Mutating a minibinder against a bacterial ester cyclase

Target sequence: MSAQNKALVRRWINAAYNKGDWKVLDEVLAPNFVRHDDASGVTGEGPDVEKQVATLYRTAFPDLHLKIEEMVAEGNTVAVRWTATGTATGKLRDIPLSGRKVVTPGLSICRISRGKITEHFVYWDTAAFNQQITRQSAQAAVAGAH

Starting binder sequence: SEREELLDRLVSELFDILDEEVSEDEDYDISREELREFLEFNVDVLRRFSPRLRREVLREFARMFIRR

Backbone model:
């Protein structure tokens, strides 16, 4: 049970963020899947929520990679600590990105029912992330002008 | 309240783990308010783990805030 649930979460992370394999996302995410995060502001129901978020960050960081650092599991819940790396060479909404390498640790808690992920709670330090991509760019521009 | 008391205990436990996990060439920079908001969002799922597994999950939370 725990090993199967960990494998499911590993498939999900790799499909969504490391490969952009949307067919696998439809296999591992429940139709009533819900994502909870503060960073993207994306909420909703269904696998398309994860596809939208993954597309957002893969567009900003074409070399995006999530490394799974550790997983712990009990019952229907898996917690996974990951480190996301990427180079900010793309576009993130309206924010011009600096091309700087970004390293962002994070944690996801997944709830699983009937072999599919039904909920994803994601946490990462959004202030530190924003400082790596926007503050450095904005500070450099302001300092150069004044 | 019972929920606030639980959150206070979890915040204190997470700070204890942060201090335990951080090495001399590492640090963490997170406020008590920020940790409380984080844990408040997770309190229901954390209660479902056994005490031992919950501490392991809290350790993984702590590690995401530790920097070199």
């Amino acid at each position: 049970m725990s090993a199967q649930n960990k494998a499911l979460v590993r498939r999900w992370i790799n499909a969504a963020y490391n490969k952009g394999d949307w067919k696998v996302l439809d296999e591992v995410l429940a139709p009533n899947f819900v994502r909870h995060d503060d960073a993207s502001g994306v909420t909703g129901e269904g696998p398309d929520v994860e596809k939208q978020v993954a597309t957002l960050y893969r567009t900003a960081f074409p070399d995006l990679h999530l490394k799974i650092e550790e997983m712990v599991a009990e019952g229907n819940t898996v917690a996974v600590r990951w480190t996301a790396t990427g180079t900010a060479t793309g576009k993130l909404r309206d924010i011009p990105l600096s091309g700087r390498k970004v390293v962002t640790p994070g944690l996801s808690i997944c709830r699983i029912s009937r072999g599919k992920i039904t909920e994803h709670f994601v946490y990462w330090d959004t202030a530190a992330f924003n400082q790596q991509i926007t503050r450095q760019s904005a500070q450099a521009a302001v300092a150069g002008a004044h | 309240s019972e929920r606030e008391e639980l959150l206070d205990r979890l915040v204190s436990e997470l700070f204890d783990i942060l201090d335990e996990e951080v090495s001399e060439d590492e640090d963490y920079d997170i406020s008590r308010e920020e940790l409380r908001e984080f844990l408040e969002f997770n309190v229901d799922v954390l209660r479902r783990f056994s005490p031992r597994l919950r501490r392991e999950v809290l350790r993984e939370f702590a590690r995401m805030f530790i920097r070199r």

Every structure and binding effect described here is a computed prediction, and none has been measured.

1. Could you check whether M64→W gives the target a stronger partner than the parent sequence, for now the starting binder? Prediction: No, a weaker one. M64, on the binder's third helix, rests against target G106, L107 and Y123. With tryptophan there, the binder has no reliable modelled position, so contacts cannot explain the loss. The parent stays.

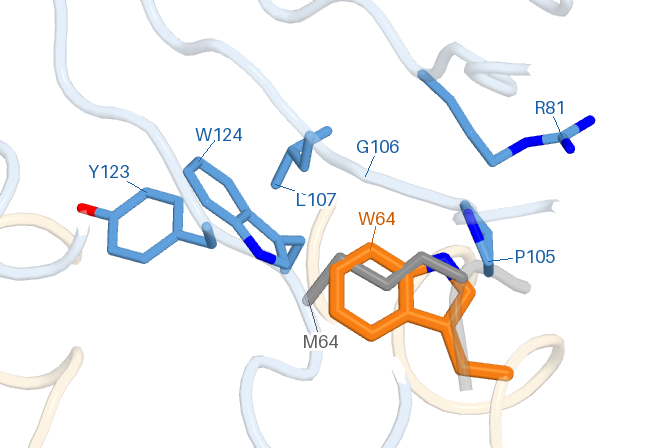
M64→W near target P105, G106, L107 and Y123, with the old side chain gray, the new one orange and target residues blue. In every panel, a dashed line is a polar contact in that particular model; some don't hold up in repeat predictions, and the text doesn't count them.

2. Evaluate N42→M: better binder, worse binder, or equivalent? Prediction: Much better binder. N42, on the second helix, touches target I109 and Y123 and hydrogen-bonds to the latter. Methionine gives up these contacts for target L107, while binder R52 gains a salt bridge to target E74. This greasy patch probably suits a nonpolar side chain more than an amide. M42 enters the parent sequence.

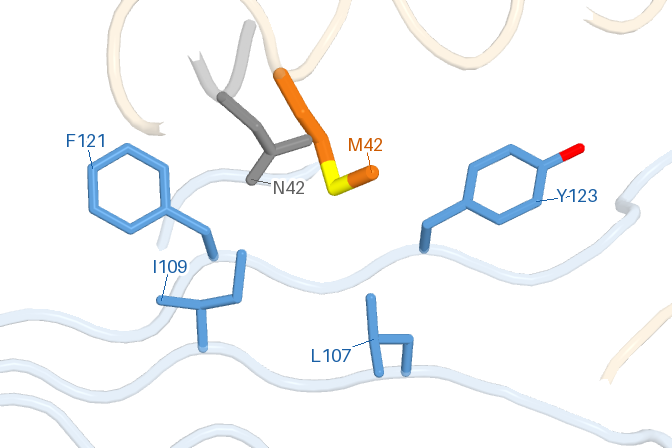
N42→M near target L107, I109, F121 and Y123.

3. True or false: in this new parent sequence, M64→W changes binding very little. Prediction: False; binding deteriorates sharply. Binder M64 now lies against target R81 and P105 as well as G106, L107 and Y123. The tryptophan variant again has no trustworthy placement, leaving the cause unclear. It is dropped.

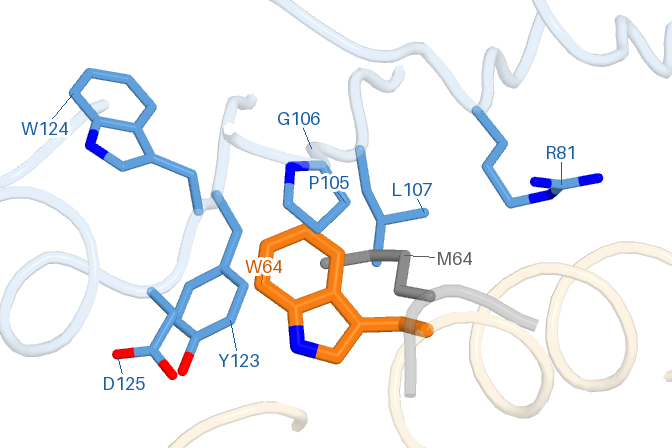
M64→W near target R81, P105, L107 and Y123.

4. Is the F61→I/M64→F variant a stronger or weaker binder than the parent sequence? Prediction: Much weaker. Both third-helix residues normally contact target L107 and Y123. The replacements are still hydrophobic, yet no dependable complex emerges. Shape may matter here, but neither mutation can be blamed individually, and neither is kept.

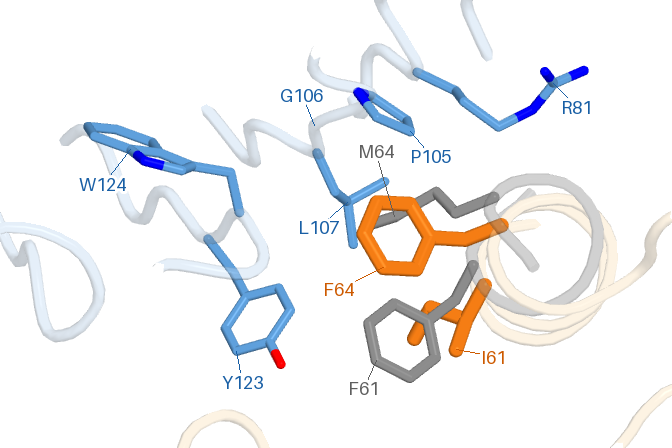
F61→I/M64→F near target P105, L107 and Y123.

5. Does L53→A/E60→L give the target a stronger partner than the parent sequence? Prediction: Yes, a stronger one. On the third helix, E60 forms a salt bridge with target R81 but sits near the like-charged target E70. Leucine removes both charge interactions and lies across target E70, A79, V80 and R81. The smaller A53 keeps contact with target E74 and releases T77. Binder V45 and R48 gain contact with target R111, although the salt bridge from binder R52 disappears. Less repulsion and more nonpolar packing plausibly help, but the mutations' shares cannot be separated. Both carry forward.

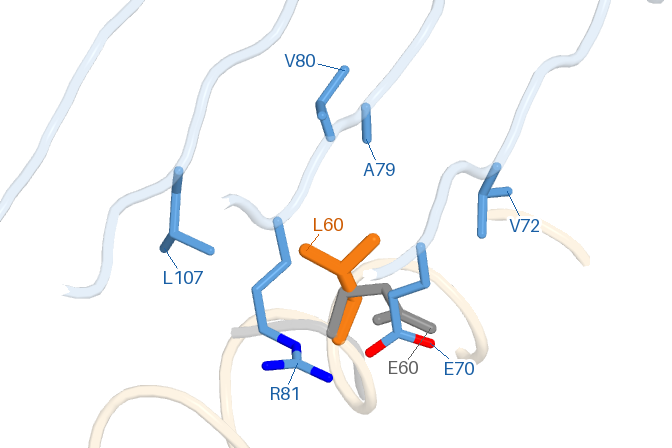
E60→L near target E70, A79, V80 and R81.

6. Evaluate M64→R/R67→K: better binder, worse binder, or equivalent? Prediction: Equivalent. Arginine at binder position 64 hydrogen-bonds to the backbone of target P105 and still touches L107, but loses G106 and Y123. In the binder's tail, K67 fails to keep the salt bridge that R67 makes with target D125. Gains and losses may cancel. The parent is unchanged.

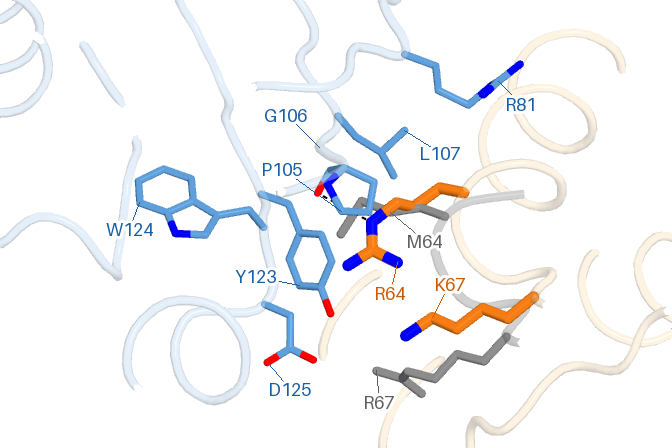
M64→R/R67→K near target P105, L107, Y123 and D125.

7. True or false: compared with the parent sequence, V45→W/A53→E changes binding very little. Prediction: False; binding deteriorates greatly. V45, on the second helix, nestles among target I109, R111 and F121. Tryptophan instead meets target H36 and F121, and the binder shifts. E53 gains a hydrogen bond to target T77 and a salt bridge to R111, but binder F41 and M42 lose contact with target H36 and I109, respectively. The larger side chains may be displacing the binder at a cost that new polar bonds cannot repay. The pair is discarded.

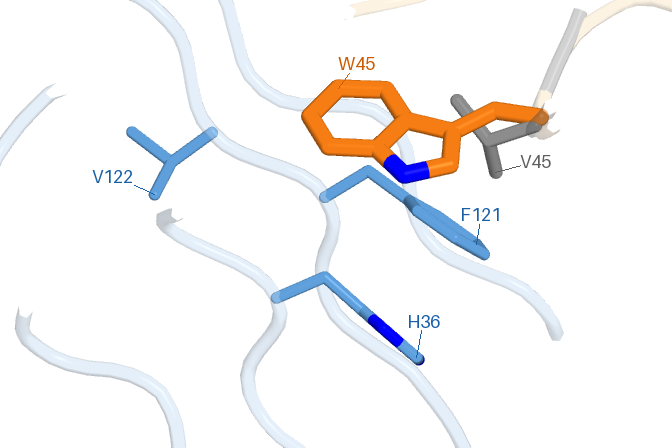
V45→W near target H36, F121 and V122, with the old binder overlaid on the new pose.

8. Is the F41→Y/L46→F variant a stronger or weaker binder than the parent sequence? Prediction: Weaker. On the second helix, F41 covers target H36, D38, F121 and V122. Tyrosine hydrogen-bonds to the target backbone at H36, D37 and D38 but leaves F121 and V122. Binder L46 only grazes target I109, and F46 makes no lasting contact. Trading nonpolar burial for hydrogen bonds may be a poor exchange, though either mutation could be responsible. The parent stands.

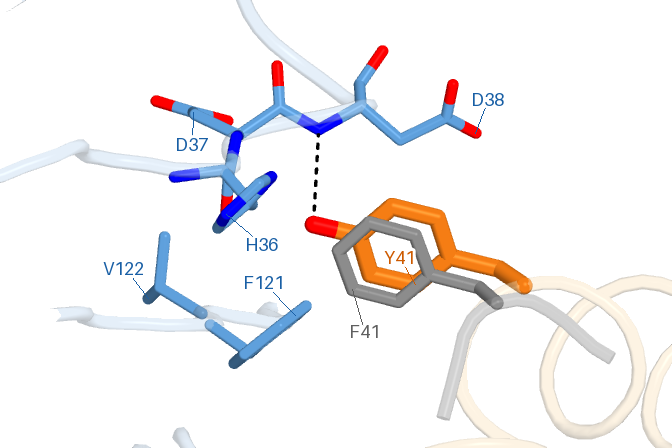
F41→Y near target H36, D37, D38, F121 and V122.

9. Could you check whether F41→M gives the target a stronger partner than the parent sequence? Prediction: No, a weaker one. Methionine touches only target Y123, abandoning H36, D38, F121 and V122. This lone mutation suggests that being hydrophobic is not enough: phenylalanine's flat ring seems to fit this site better than a flexible chain. Binder F41 stays.

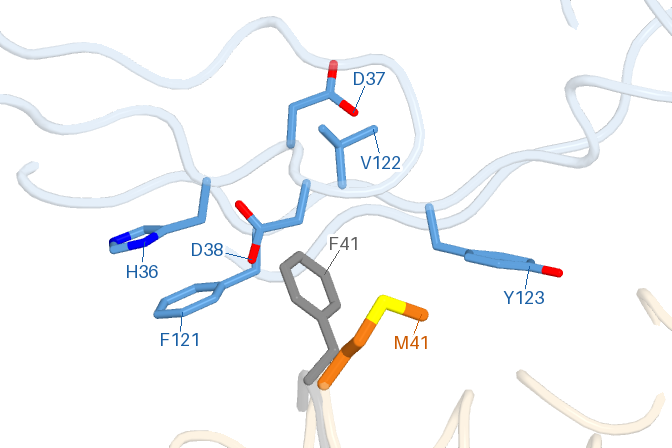
F41→M near target H36, D38, F121, V122 and Y123.

10. Evaluate F49→W/V57→L: better binder, worse binder, or equivalent? Prediction: Much worse binder. F49, in the loop between the second and third helices, leans on target E74 and T77, while third-helix V57 meets target V72 and A79. With both enlarged, the binder's placement is uncertain. Crowding is possible, but there are no reliable contacts to confirm it. Neither mutation is retained.

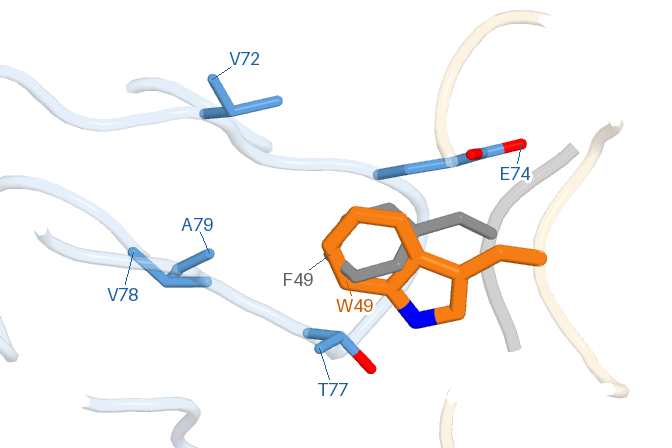
F49→W near target V72, E74, T77 and A79.

11. True or false: compared with the parent sequence, F41→P/R63→H changes binding very little. Prediction: False; binding deteriorates. Proline only brushes target D38 and F121, where phenylalanine makes broad contact, and it can also distort a helix. On the third helix, H63 stays against target R81 but lacks arginine's salt bridge to target E70. Either loss could account for the result, and the parent remains.

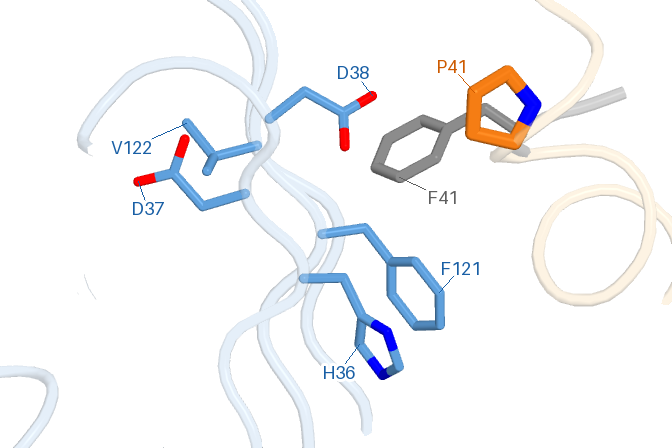
F41→P near target H36, D38, F121 and V122.

12. Is the E56→M/V57→I variant a stronger or weaker binder than the parent sequence? Prediction: Much weaker. These third-helix neighbours keep their partners: position 56 touches target V72, and position 57 touches V72 and A79. Elsewhere, binder V45 loses target R111, which hardly explains so large a drop. As in step 10, position 57 grows, so space there may be tight, but neither step isolates it. The pair is dropped.

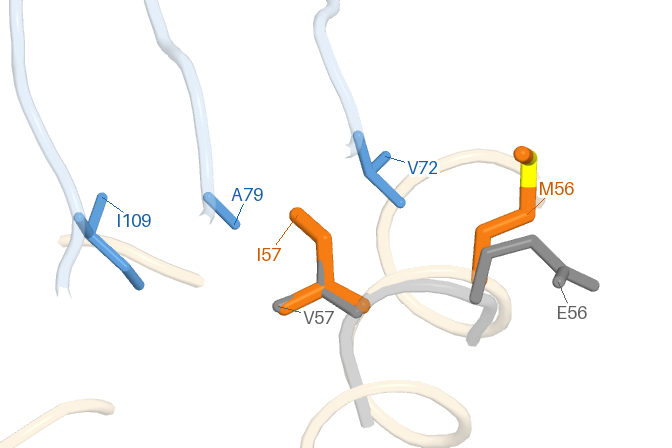
E56→M/V57→I near target V72, A79 and I109.

13. Does M64→W give the target a stronger partner than the current parent sequence? Prediction: Yes, a stronger one. Tryptophan keeps methionine's contacts with target P105, G106, L107 and Y123, reaches W124, and hydrogen-bonds to the P105 backbone. Its broad ring, which carries a hydrogen-bond donor, seems suited to both jobs. The only sequence difference from step 3 is L53→A/E60→L, so that pair may seat the third helix in a way that accommodates tryptophan. W64 joins the parent.

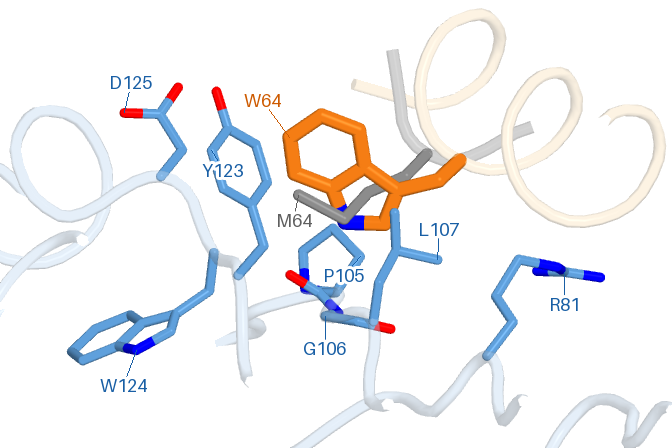
M64→W near target P105, G106, L107, Y123 and W124.

14. Evaluate A53→Q/W64→M: better binder, worse binder, or equivalent? Prediction: Much worse binder. The binder adopts a different pose: position 53 moves from target E74 to Y123, and position 64 leaves the P105 region for target E74 and T77. Since the previous parent holds its pose with M64, glutamine is the likelier cause of the rearrangement. Together with step 7, this hints that long polar side chains fit poorly at 53. The parent is kept.

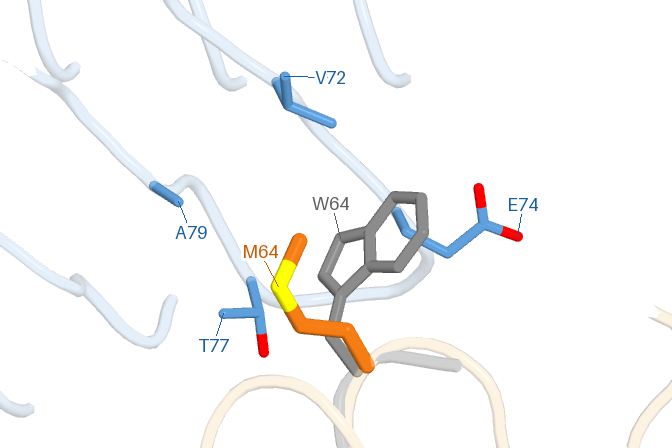
W64→M near target V72, E74, T77 and A79, with the old binder overlaid on the new pose.

15. True or false: compared with the parent sequence, R9→E/M42→F changes binding very little. Prediction: False; binding improves. Binder M42 by now touches only target I109, whereas phenylalanine adds F121 and Y123, and binder L46 also settles onto I109. Position 9, on the first helix, has no persistent target contact before or after. Fuller coverage of the aromatic patch is the likely explanation, although an indirect effect of the charge reversal cannot be excluded. Both mutations are kept.

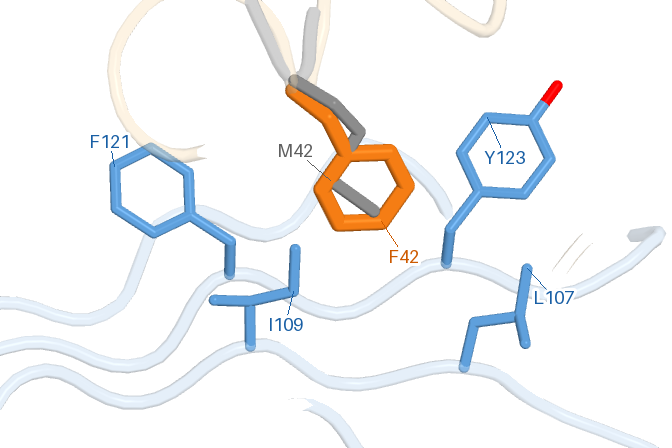
M42→F near target L107, I109, F121 and Y123.

16. Is the F38→E variant a stronger or weaker binder than the parent sequence? Prediction: Weaker. F38, on the second helix, lies against target L107 and Y123. Glutamate still touches Y123 and hydrogen-bonds to it, but loses L107, while binder R67 comes near the like-charged target R81. One hydrogen bond probably cannot offset placing a charge on this nonpolar surface. F38 stays.

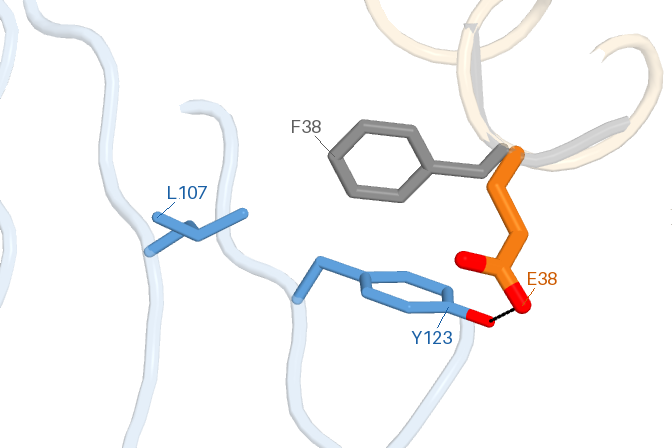
F38→E near target L107 and Y123.

The best design overall comes from step 15 and carries R9→E/N42→F/L53→A/E60→L/M64→W. It is predicted to bind far better than the starting binder, with a confidently modelled interface.

Final binder sequence: SEREELLDELVSELFDILDEEVSEDEDYDISREELREFLEFFVDVLRRFSPRARREVLRLFARWFIRR

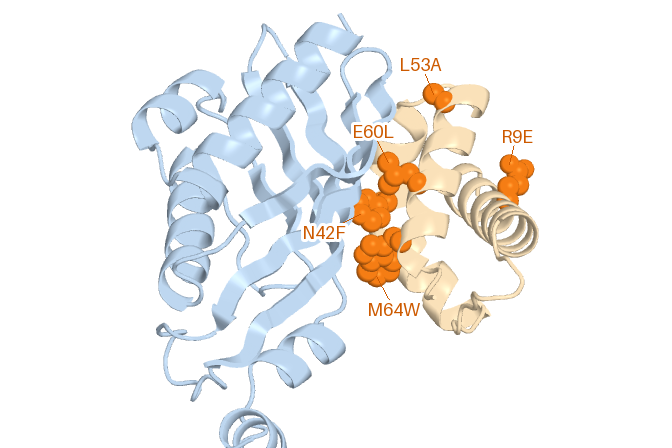
The final complex, with the target pale blue, the binder pale orange and side chains that differ from the start as orange spheres.

The predictions favor a mostly hydrophobic binder face laid across the target's strands. Phenylalanines at binder positions 38, 42 and 61 cover target L107, I109, F121 and Y123, while F41 extends to target H36, D38 and V122. Binder L60 lies over target A79 and V80, and with A53 and L60 present, W64 supplies both packing and a backbone hydrogen bond at target P105. Compact residues appear to suit binder positions 45, 53 and 57, though the evidence comes from paired mutations. At the rim, binder F49 and S50 meet target E74, and binder R63 pairs with target E70.

The predictions disfavor replacing F41, putting a negative charge at 38, placing long polar residues at 53, and trading nonpolar contact for extra hydrogen bonds. They also show that a mutation that fails in one parent sequence can help in another.